# A minibinder interface on Cu-Zn superoxide dismutase

The target is a Cu-Zn superoxide dismutase from Hyphomicrobiales. Its site consists mostly of loops, with a partly hydrophobic segment near the N-terminus, an acidic loop and neighboring surfaces of mixed charge.

Target sequence: MRLLAIAACALMASPALAQDVSENSAFSGPITGKDGTIGEAHLTDTPNGVLVQVVINEGALKPGEHALHFHETGDCSDAPDFKKSGGHYNPTDAKHGIMTEGGMHAGDMPNFEVVDGQATNIDVFNTRVRFNEGDAPLMDDDGSALMIHAGADDYTSQPSGDAGSRVGCMVIDDERAQQ

Starting binder, 94 residues: GLSKEEIKKVKKLSKKRLGDFKRQIKKAERKIKEYKLPQEAKDHLKEMKKYYKELKDLYEAGNYEEDLKKIESAMKNHKYHHKKLKEHTYGKHP

The predicted pose of the binder on its target:
């Protein structure tokens, strides 16, 4: 009885540095809250910026307005505080806030509303970021995070719009861009 | 040895990382001043600047196959010191 010749497809282990800088234009992942997944986001890299599509499960967040930002580090491992994601993504050294002279952070985005009894679906277009190009690449060597806050961004208070605690976190990095 | 395509990828990644490192150094300088971070954070910034310079020199030399391990080491070491510096900032962000 002949054993089937298993073609061991030895993965041609390219040196890590010889792998592509990701050319994927899409990235998706779960948004993690304190007790597990609260939703998901889908990001699309375009020549004009990044399209951010967020889905929050019904009942996963308190009704009302919530801030949405990019944060500087792709590390959501320390729920419920999410401190390891760092501050707002701000590679251009701007001030916080859509309404602030000398703003805004590359990671600043408008608030969204959670309505009781409904799932939440939001589209946001961020013209200040790209995946791997320009002055604010989301997928630099320490990645970034999509962060949801408990409260609303007031669009002016330094350094973060007085948005309250971090309640949802999604890692964005080049190693996970293979979706 | 590396194929021509692999060499192109190493060059492209190295250029991208030089941009990343430059922005990270400027950010670290701001955070050290703003939060009055301790000497340990300043020492990590010094190392980040060292490895940025090493990567820049290797990139400009253009010997990507011969220098591949040095390029990898410069990137790894910069990332390590950046991570250690960021640990001094945890809990200081709102």
């Amino acid at each position: 009885m002949r054993l089937l010749a298993i073609a061991a497809c030895a993965l041609m282990a390219s040196p890590a540095l010889a792998q592509d800088v990701s050319e994927n234009s899409a990235f998706s992942g779960p948004i993690t809250g304190k007790d597990g997944t609260i939703g998901e986001a889908h990001l699309t890299d375009t020549p004009n910026g990044v399209l951010v599509q967020v889905v929050i499960n019904e009942g996963a967040l308190k009704p009302g307005e919530h801030a949405l930002h990019f944060h500087e580090t792709g590390d959501c491992s320390d729920a419920p505080d999410f401190k390891k994601s760092g501050g707002h993504y701000n590679p251009t050294d701007a001030k916080h806030g859509i309404m602030t002279e000398g703003g805004m952070h590359a990671g600043d985005m408008p608030n969204f509303e959670v309505v009781d009894g409904q799932a939440t679906n939001i589209d946001v277009f961020n013209t200040r970021v790209r995946f791997n190009e320009g002055d604010a690449p989301l997928m630099d060597d320490d990645g970034s995070a999509l962060m949801i806050h408990a409260g609303a961004d007031d669009y002016t208070s330094q350094p973060s719009g007085d948005a309250g605690s971090r309640v949802g976190c999604m890692v964005i990095d080049d190693e996970r861009a293979q979706q | 040895g590396l194929s021509k395509e692999e060499i192109k990828k190493v060059k492209k990644l190295s250029k991208k990382r030089l941009g990343d490192f430059k922005r990270q150094i400027k950010k670290a300088e701001r955070k050290i001043k703003e939060y009055k971070l301790p000497q340990e954070a300043k020492d990590h910034l010094k190392e980040m600047k060292k490895y940025y310079k090493e990567l820049k020199d290797l990139y400009e030399a253009g010997n990507y196959e011969e220098d591949l391990k040095k390029i990898e080491s410069a990137m790894k070491n910069h990332k390590y010191h950046h991570k250690k510096l960021k640990e001094h900032t945890y809990g200081k962000h709102p």

The binder faces the site with helix 1, helix 3 and its terminal loops. Nothing here is measured; all structures and effects on binding are computed predictions.

## The binder's C-terminal region and helix 1

The first mutant is K9→L + H93→K. Binder K9 lies against target A18 and forms a salt bridge with target D20, while H93, in the binder's tail, rests on target G86 and G87. The binder with both changes is predicted to underperform the starting design by a wide margin. It has no reliable placement on the target, and the effects of the two changes cannot be separated.

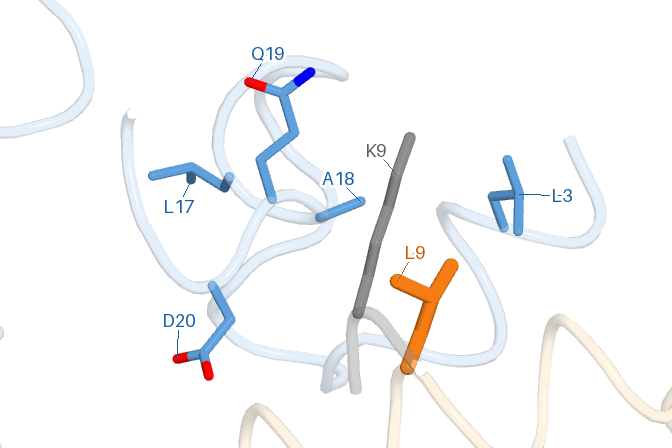
K9→L near target A18 and D20, with the old side chain gray, the new one orange and target residues blue. Each close-up shows one of several predicted models, with close polar atoms joined by dashes; only those that persist from model to model count as bonds in the text.

K27→V + K86→R replaces two binder lysines. K27 in helix 1 pairs with target E72, and K86 in helix 3 hydrogen-bonds to target T73 and pairs with target D142. In the models, the combination appears to boost binding, and it becomes the running best. R86 keeps the salt bridge and lies against T73, while V27 only grazes target E72, N90 and P91. Arginine's broad charged group may suit this spot, but either change could be responsible.

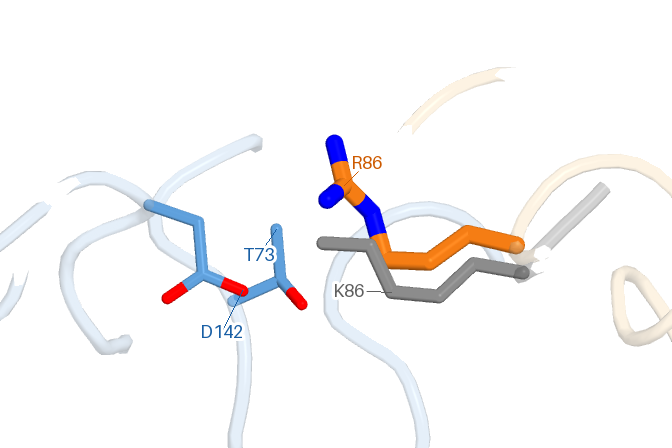
K86→R beside target T73 and D142.

H93→G removes the binder ring that rests on target G86 and G87. The predicted outcome for binding is a large decline. G93 makes no lasting contact, the binder shifts, and its distant E6 loses a hydrogen bond to target S14. Glycines leave the target backbone accessible to a flat ring, so histidine probably anchors a tail that otherwise moves freely.

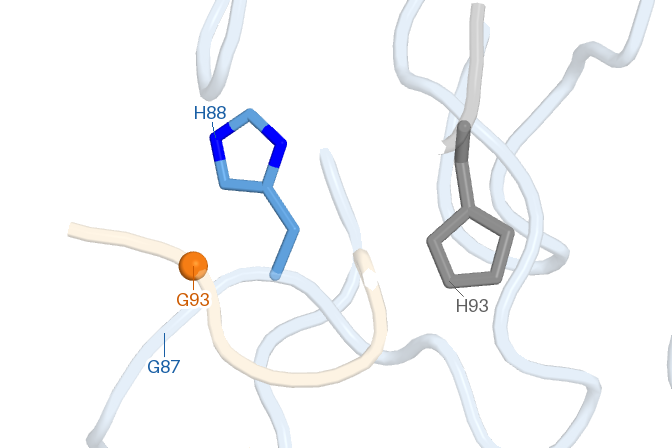
H93→G in an overlay, with target G87 and H88.

G91→D places an acid in the same tail, where glycine only brushes target K83. This binder is predicted to outbind the running best, and the change is carried forward. D91 forms a salt bridge with K83, which likely gives the tail another point of attachment.

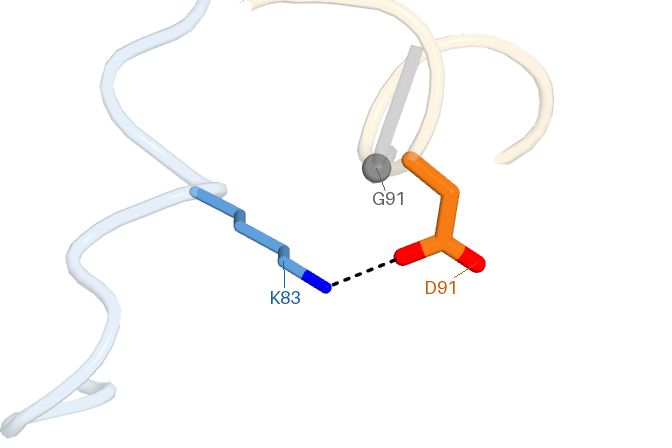
G91→D beside target K83.

## Helix 1 and the binder's N-terminus

R17→K + R23→G alters two helix 1 arginines, which contact target D141 and P137, respectively. In the models, the pair appears to compromise binding severely. No dependable binding geometry emerges. Glycine removes a contacting side chain and may loosen the helix, although the shorter reach of lysine could also matter.

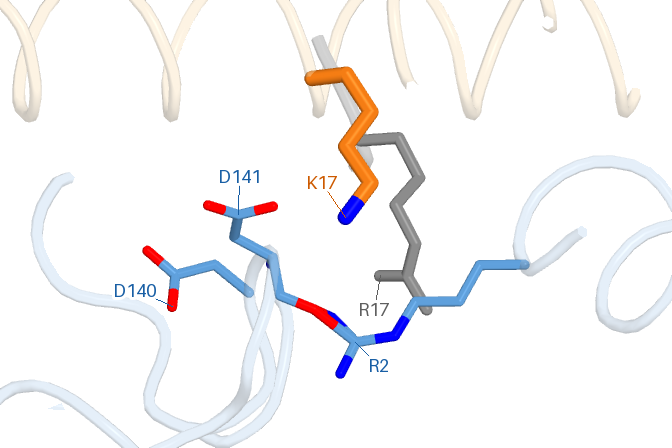
R17→K near target D140 and D141.

K9→L + K31→D replaces the binder lysines that form salt bridges with target D20 and E72, respectively. The computed outcome for binding is a decline. L9 retains contact with target A18 alone, and D31 puts a negative charge near target E72. The binder shifts, separating its V10 from target L17 and its K16 from target V21. Lost charge pairing and new repulsion are both plausible causes.

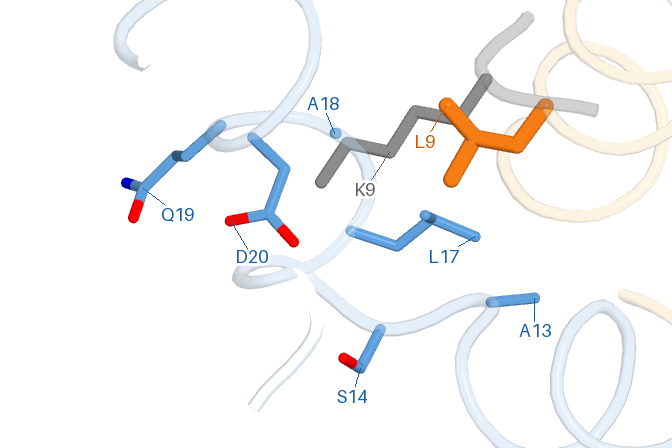
K9→L with target L17, A18 and D20.

Q24→F puts an aromatic ring in place of the binder amide that hydrogen-bonds to target D141. This binder is expected to fall far short of the running best. F24 lies against target D140 and D141, but the binder moves from its earlier position. A likely cost is that the ring covers D141 without offering it a replacement hydrogen bond.

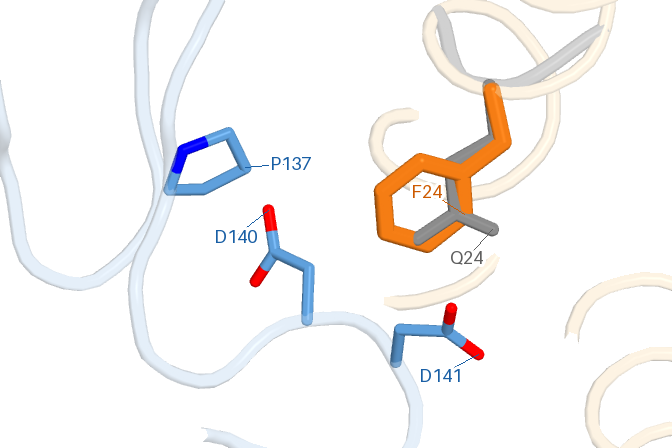
Q24→F in an overlay, with target P137, D140 and D141.

L2→F enlarges a residue in the binder's N-terminal loop that has no persistent target contact in the running best. The change appears neutral for predicted binding and is not kept. F2 reaches target L17, but a contact from a mobile end may add little where the binder's helices already cover that leucine.

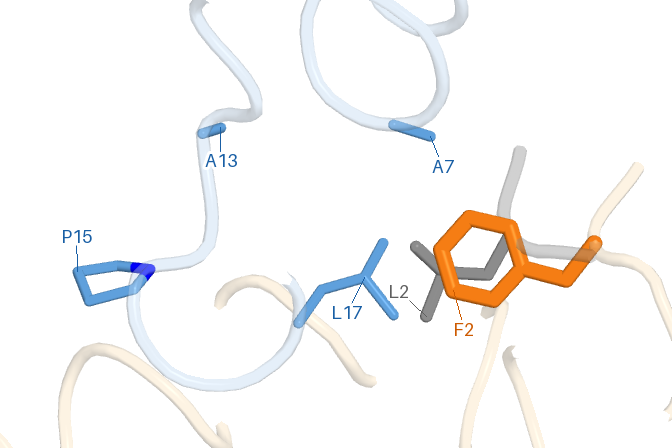
L2→F near target P15 and L17.

K9→F replaces the binder lysine that touches target A18 and pairs with target D20. The modelled outcome for binding is a decline. F9 only skims target L3, the binder shifts, and its V10 loses target L17. Together with the two K9→L mutants, this suggests that a hydrophobic side chain cannot stand in for the positive charge here.

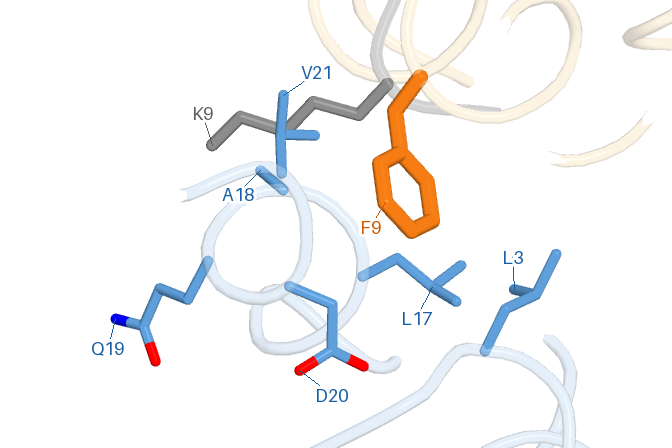
K9→F with target L3, A18 and D20.

E6→F + K16→N changes two helix 1 contacts. Binder E6 touches target A18, while K16 lies against target V21 and hydrogen-bonds to target N132 and the M139 backbone. This binder is predicted to underperform the running best. F6 contacts target L17, and N16 hardly reaches V21. Asparagine is probably too short to span the two target segments, though F6 may share the cost.

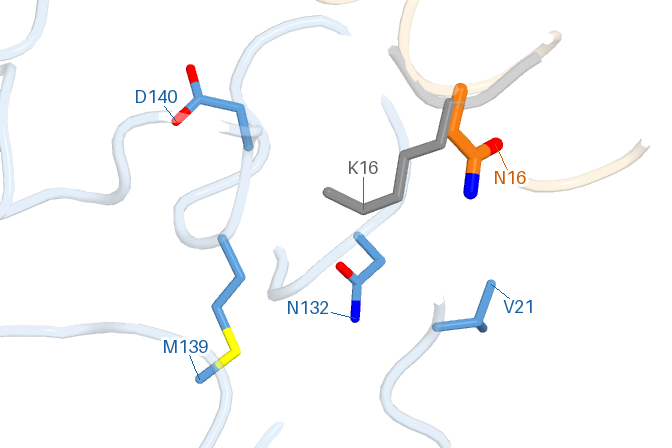
K16→N with target V21, N132 and M139.

## The target's acidic loop

F21→Y + Q24→F alters two binder residues facing target D141: F21 makes only marginal contact with it, and Q24 donates a hydrogen bond. In the models, the pair appears to boost binding, and both changes enter the running best. Y21 now hydrogen-bonds to D141, and F24 lies across target D140, D141 and D142. Binder R17 gains a salt bridge with D141, and binder H82 gains contact with D142.

Q24→F alone fares much worse on the same background, so the tyrosine hydroxyl makes the difference when F24 is present. It plausibly takes over glutamine's hydrogen bond, freeing position 24 for packing. F21→Y alone is untested.

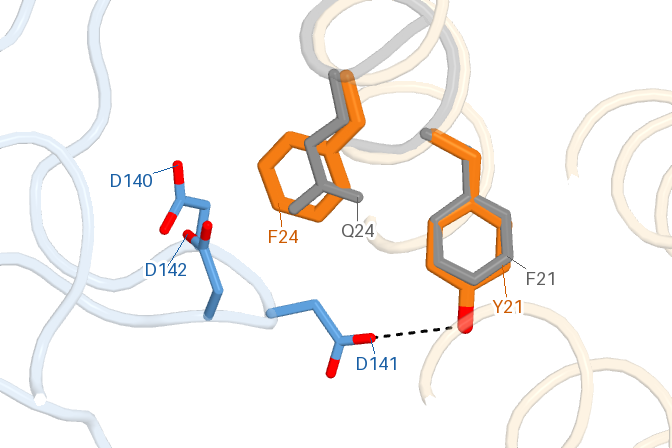
F21→Y + Q24→F beside target D140, D141 and D142.

R17→Y + Y21→E replaces two binder partners of target D141, one providing a salt bridge and the other a hydrogen bond. The predicted outcome for binding is a steep decline. The binder cannot be placed with confidence. Removing a positive charge and adding a negative one beside three aspartates probably turns attraction into repulsion.

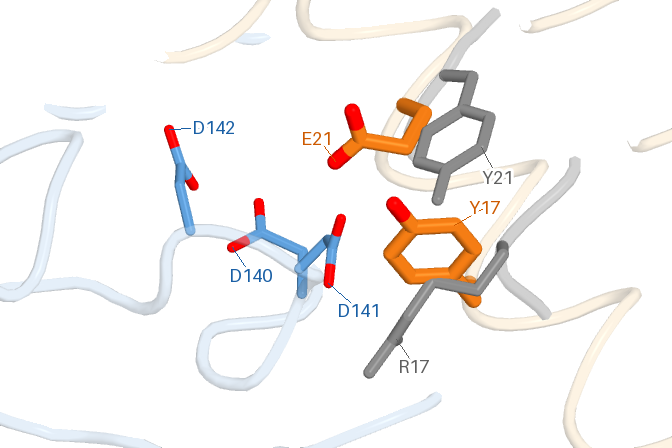
R17→Y + Y21→E in an overlay, with target D140, D141 and D142.

Y21→R puts a positive charge where the binder's tyrosine touches and hydrogen-bonds to target D141. This binder is predicted to trail the running best by a large margin. R21 does form a salt bridge with D141, but binder D20 now sits close to that same negative charge. Binder E6 and K9 also lose target A18, and binder L13 loses target L17. Accommodating arginine seems to disturb packing along helix 1, at a cost the salt bridge does not repay.

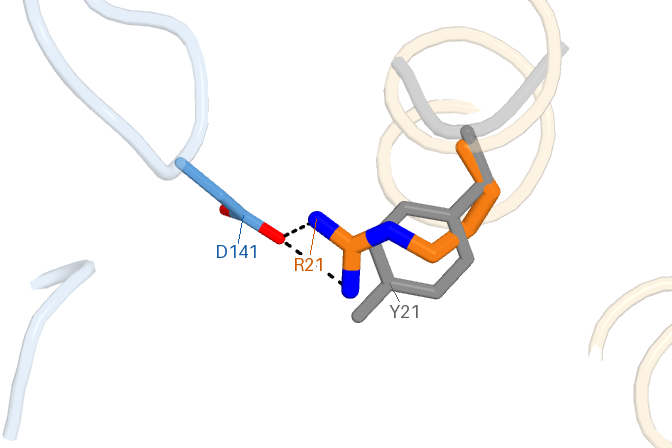
Y21→R beside target D141.

L13→M + D20→R involves both target segments. Binder L13 sits against target L17 and V21, while binder D20 contacts target D140 and D141 and hydrogen-bonds to the latter's backbone. The pair appears to weaken modelled binding greatly, and no trustworthy arrangement of the complex results. Although arginine complements the loop's charge, it may forfeit the backbone hydrogen bond, and methionine may fit the hydrophobic patch less well. Neither effect is isolated.

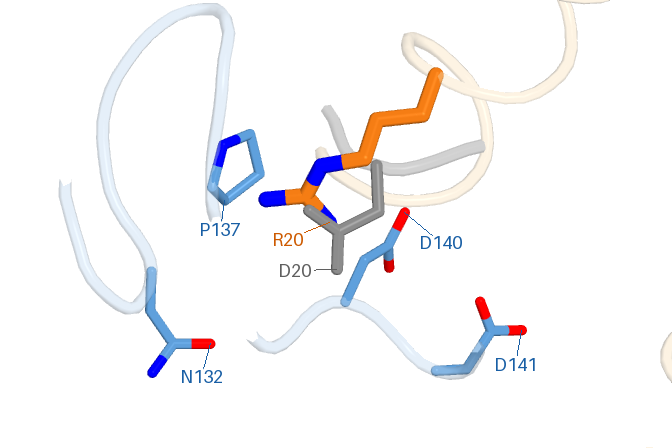
Binder D20→R near target P137, D140 and D141.

Y21→F + R86→P removes the binder hydroxyl bonded to target D141 and the arginine that touches target T73 and pairs with target D142. The computed outcome for binding is a large decline. With no reliable placement, new contacts cannot be assigned. Proline probably disrupts helix 3, and the mutant also recreates the unfavorable pairing of F21 with F24, so either change might suffice.

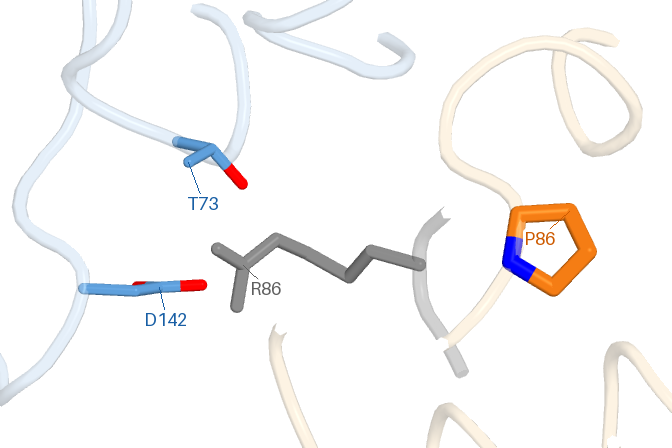
R86→P in an overlay, with target T73 and D142.

## The whole interface

The best design overall carries F21→Y + Q24→F + K27→V + K86→R + G91→D. It is predicted to bind far better than the starting design, with a confidently modelled interface.

Final binder: GLSKEEIKKVKKLSKKRLGDYKRFIKVAERKIKEYKLPQEAKDHLKEMKKYYKELKDLYEAGNYEEDLKKIESAMKNHKYHHKKLREHTYDKHP

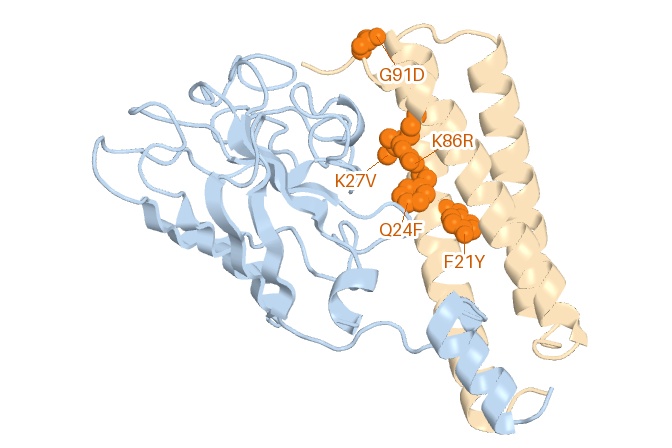
The final complex, with the target pale blue, the binder pale orange and side chains that differ from the start as orange spheres.

At the target's N-terminal segment, the predictions favor hydrophobic cover for target L17, supplied by binder V10, L13, L68, I71 and M75. Nearby, they favor lysine at binder position 9, facing target D20, and probably a long hydrogen-bond donor at position 16.

At the acidic loop, they favor binder Y21 as an aromatic hydrogen-bond donor together with F24 for packing. The preferred design surrounds this pair with positive side chains at 17 and 86 and retains the hydrogen bond from binder D20 to the target backbone. In the tail, the models prefer an acid at 91 opposite target K83 and histidine at 93 against the target's glycines.

The predictions argue against hydrophobic replacements at binder position 9, phenylalanine at 24 without tyrosine at 21, a charged residue at 21, and loss of the ring at 93. Less certainly, because each comes with a second change, they also disfavor an acid at 31 and helix-destabilizing residues at 23 or 86.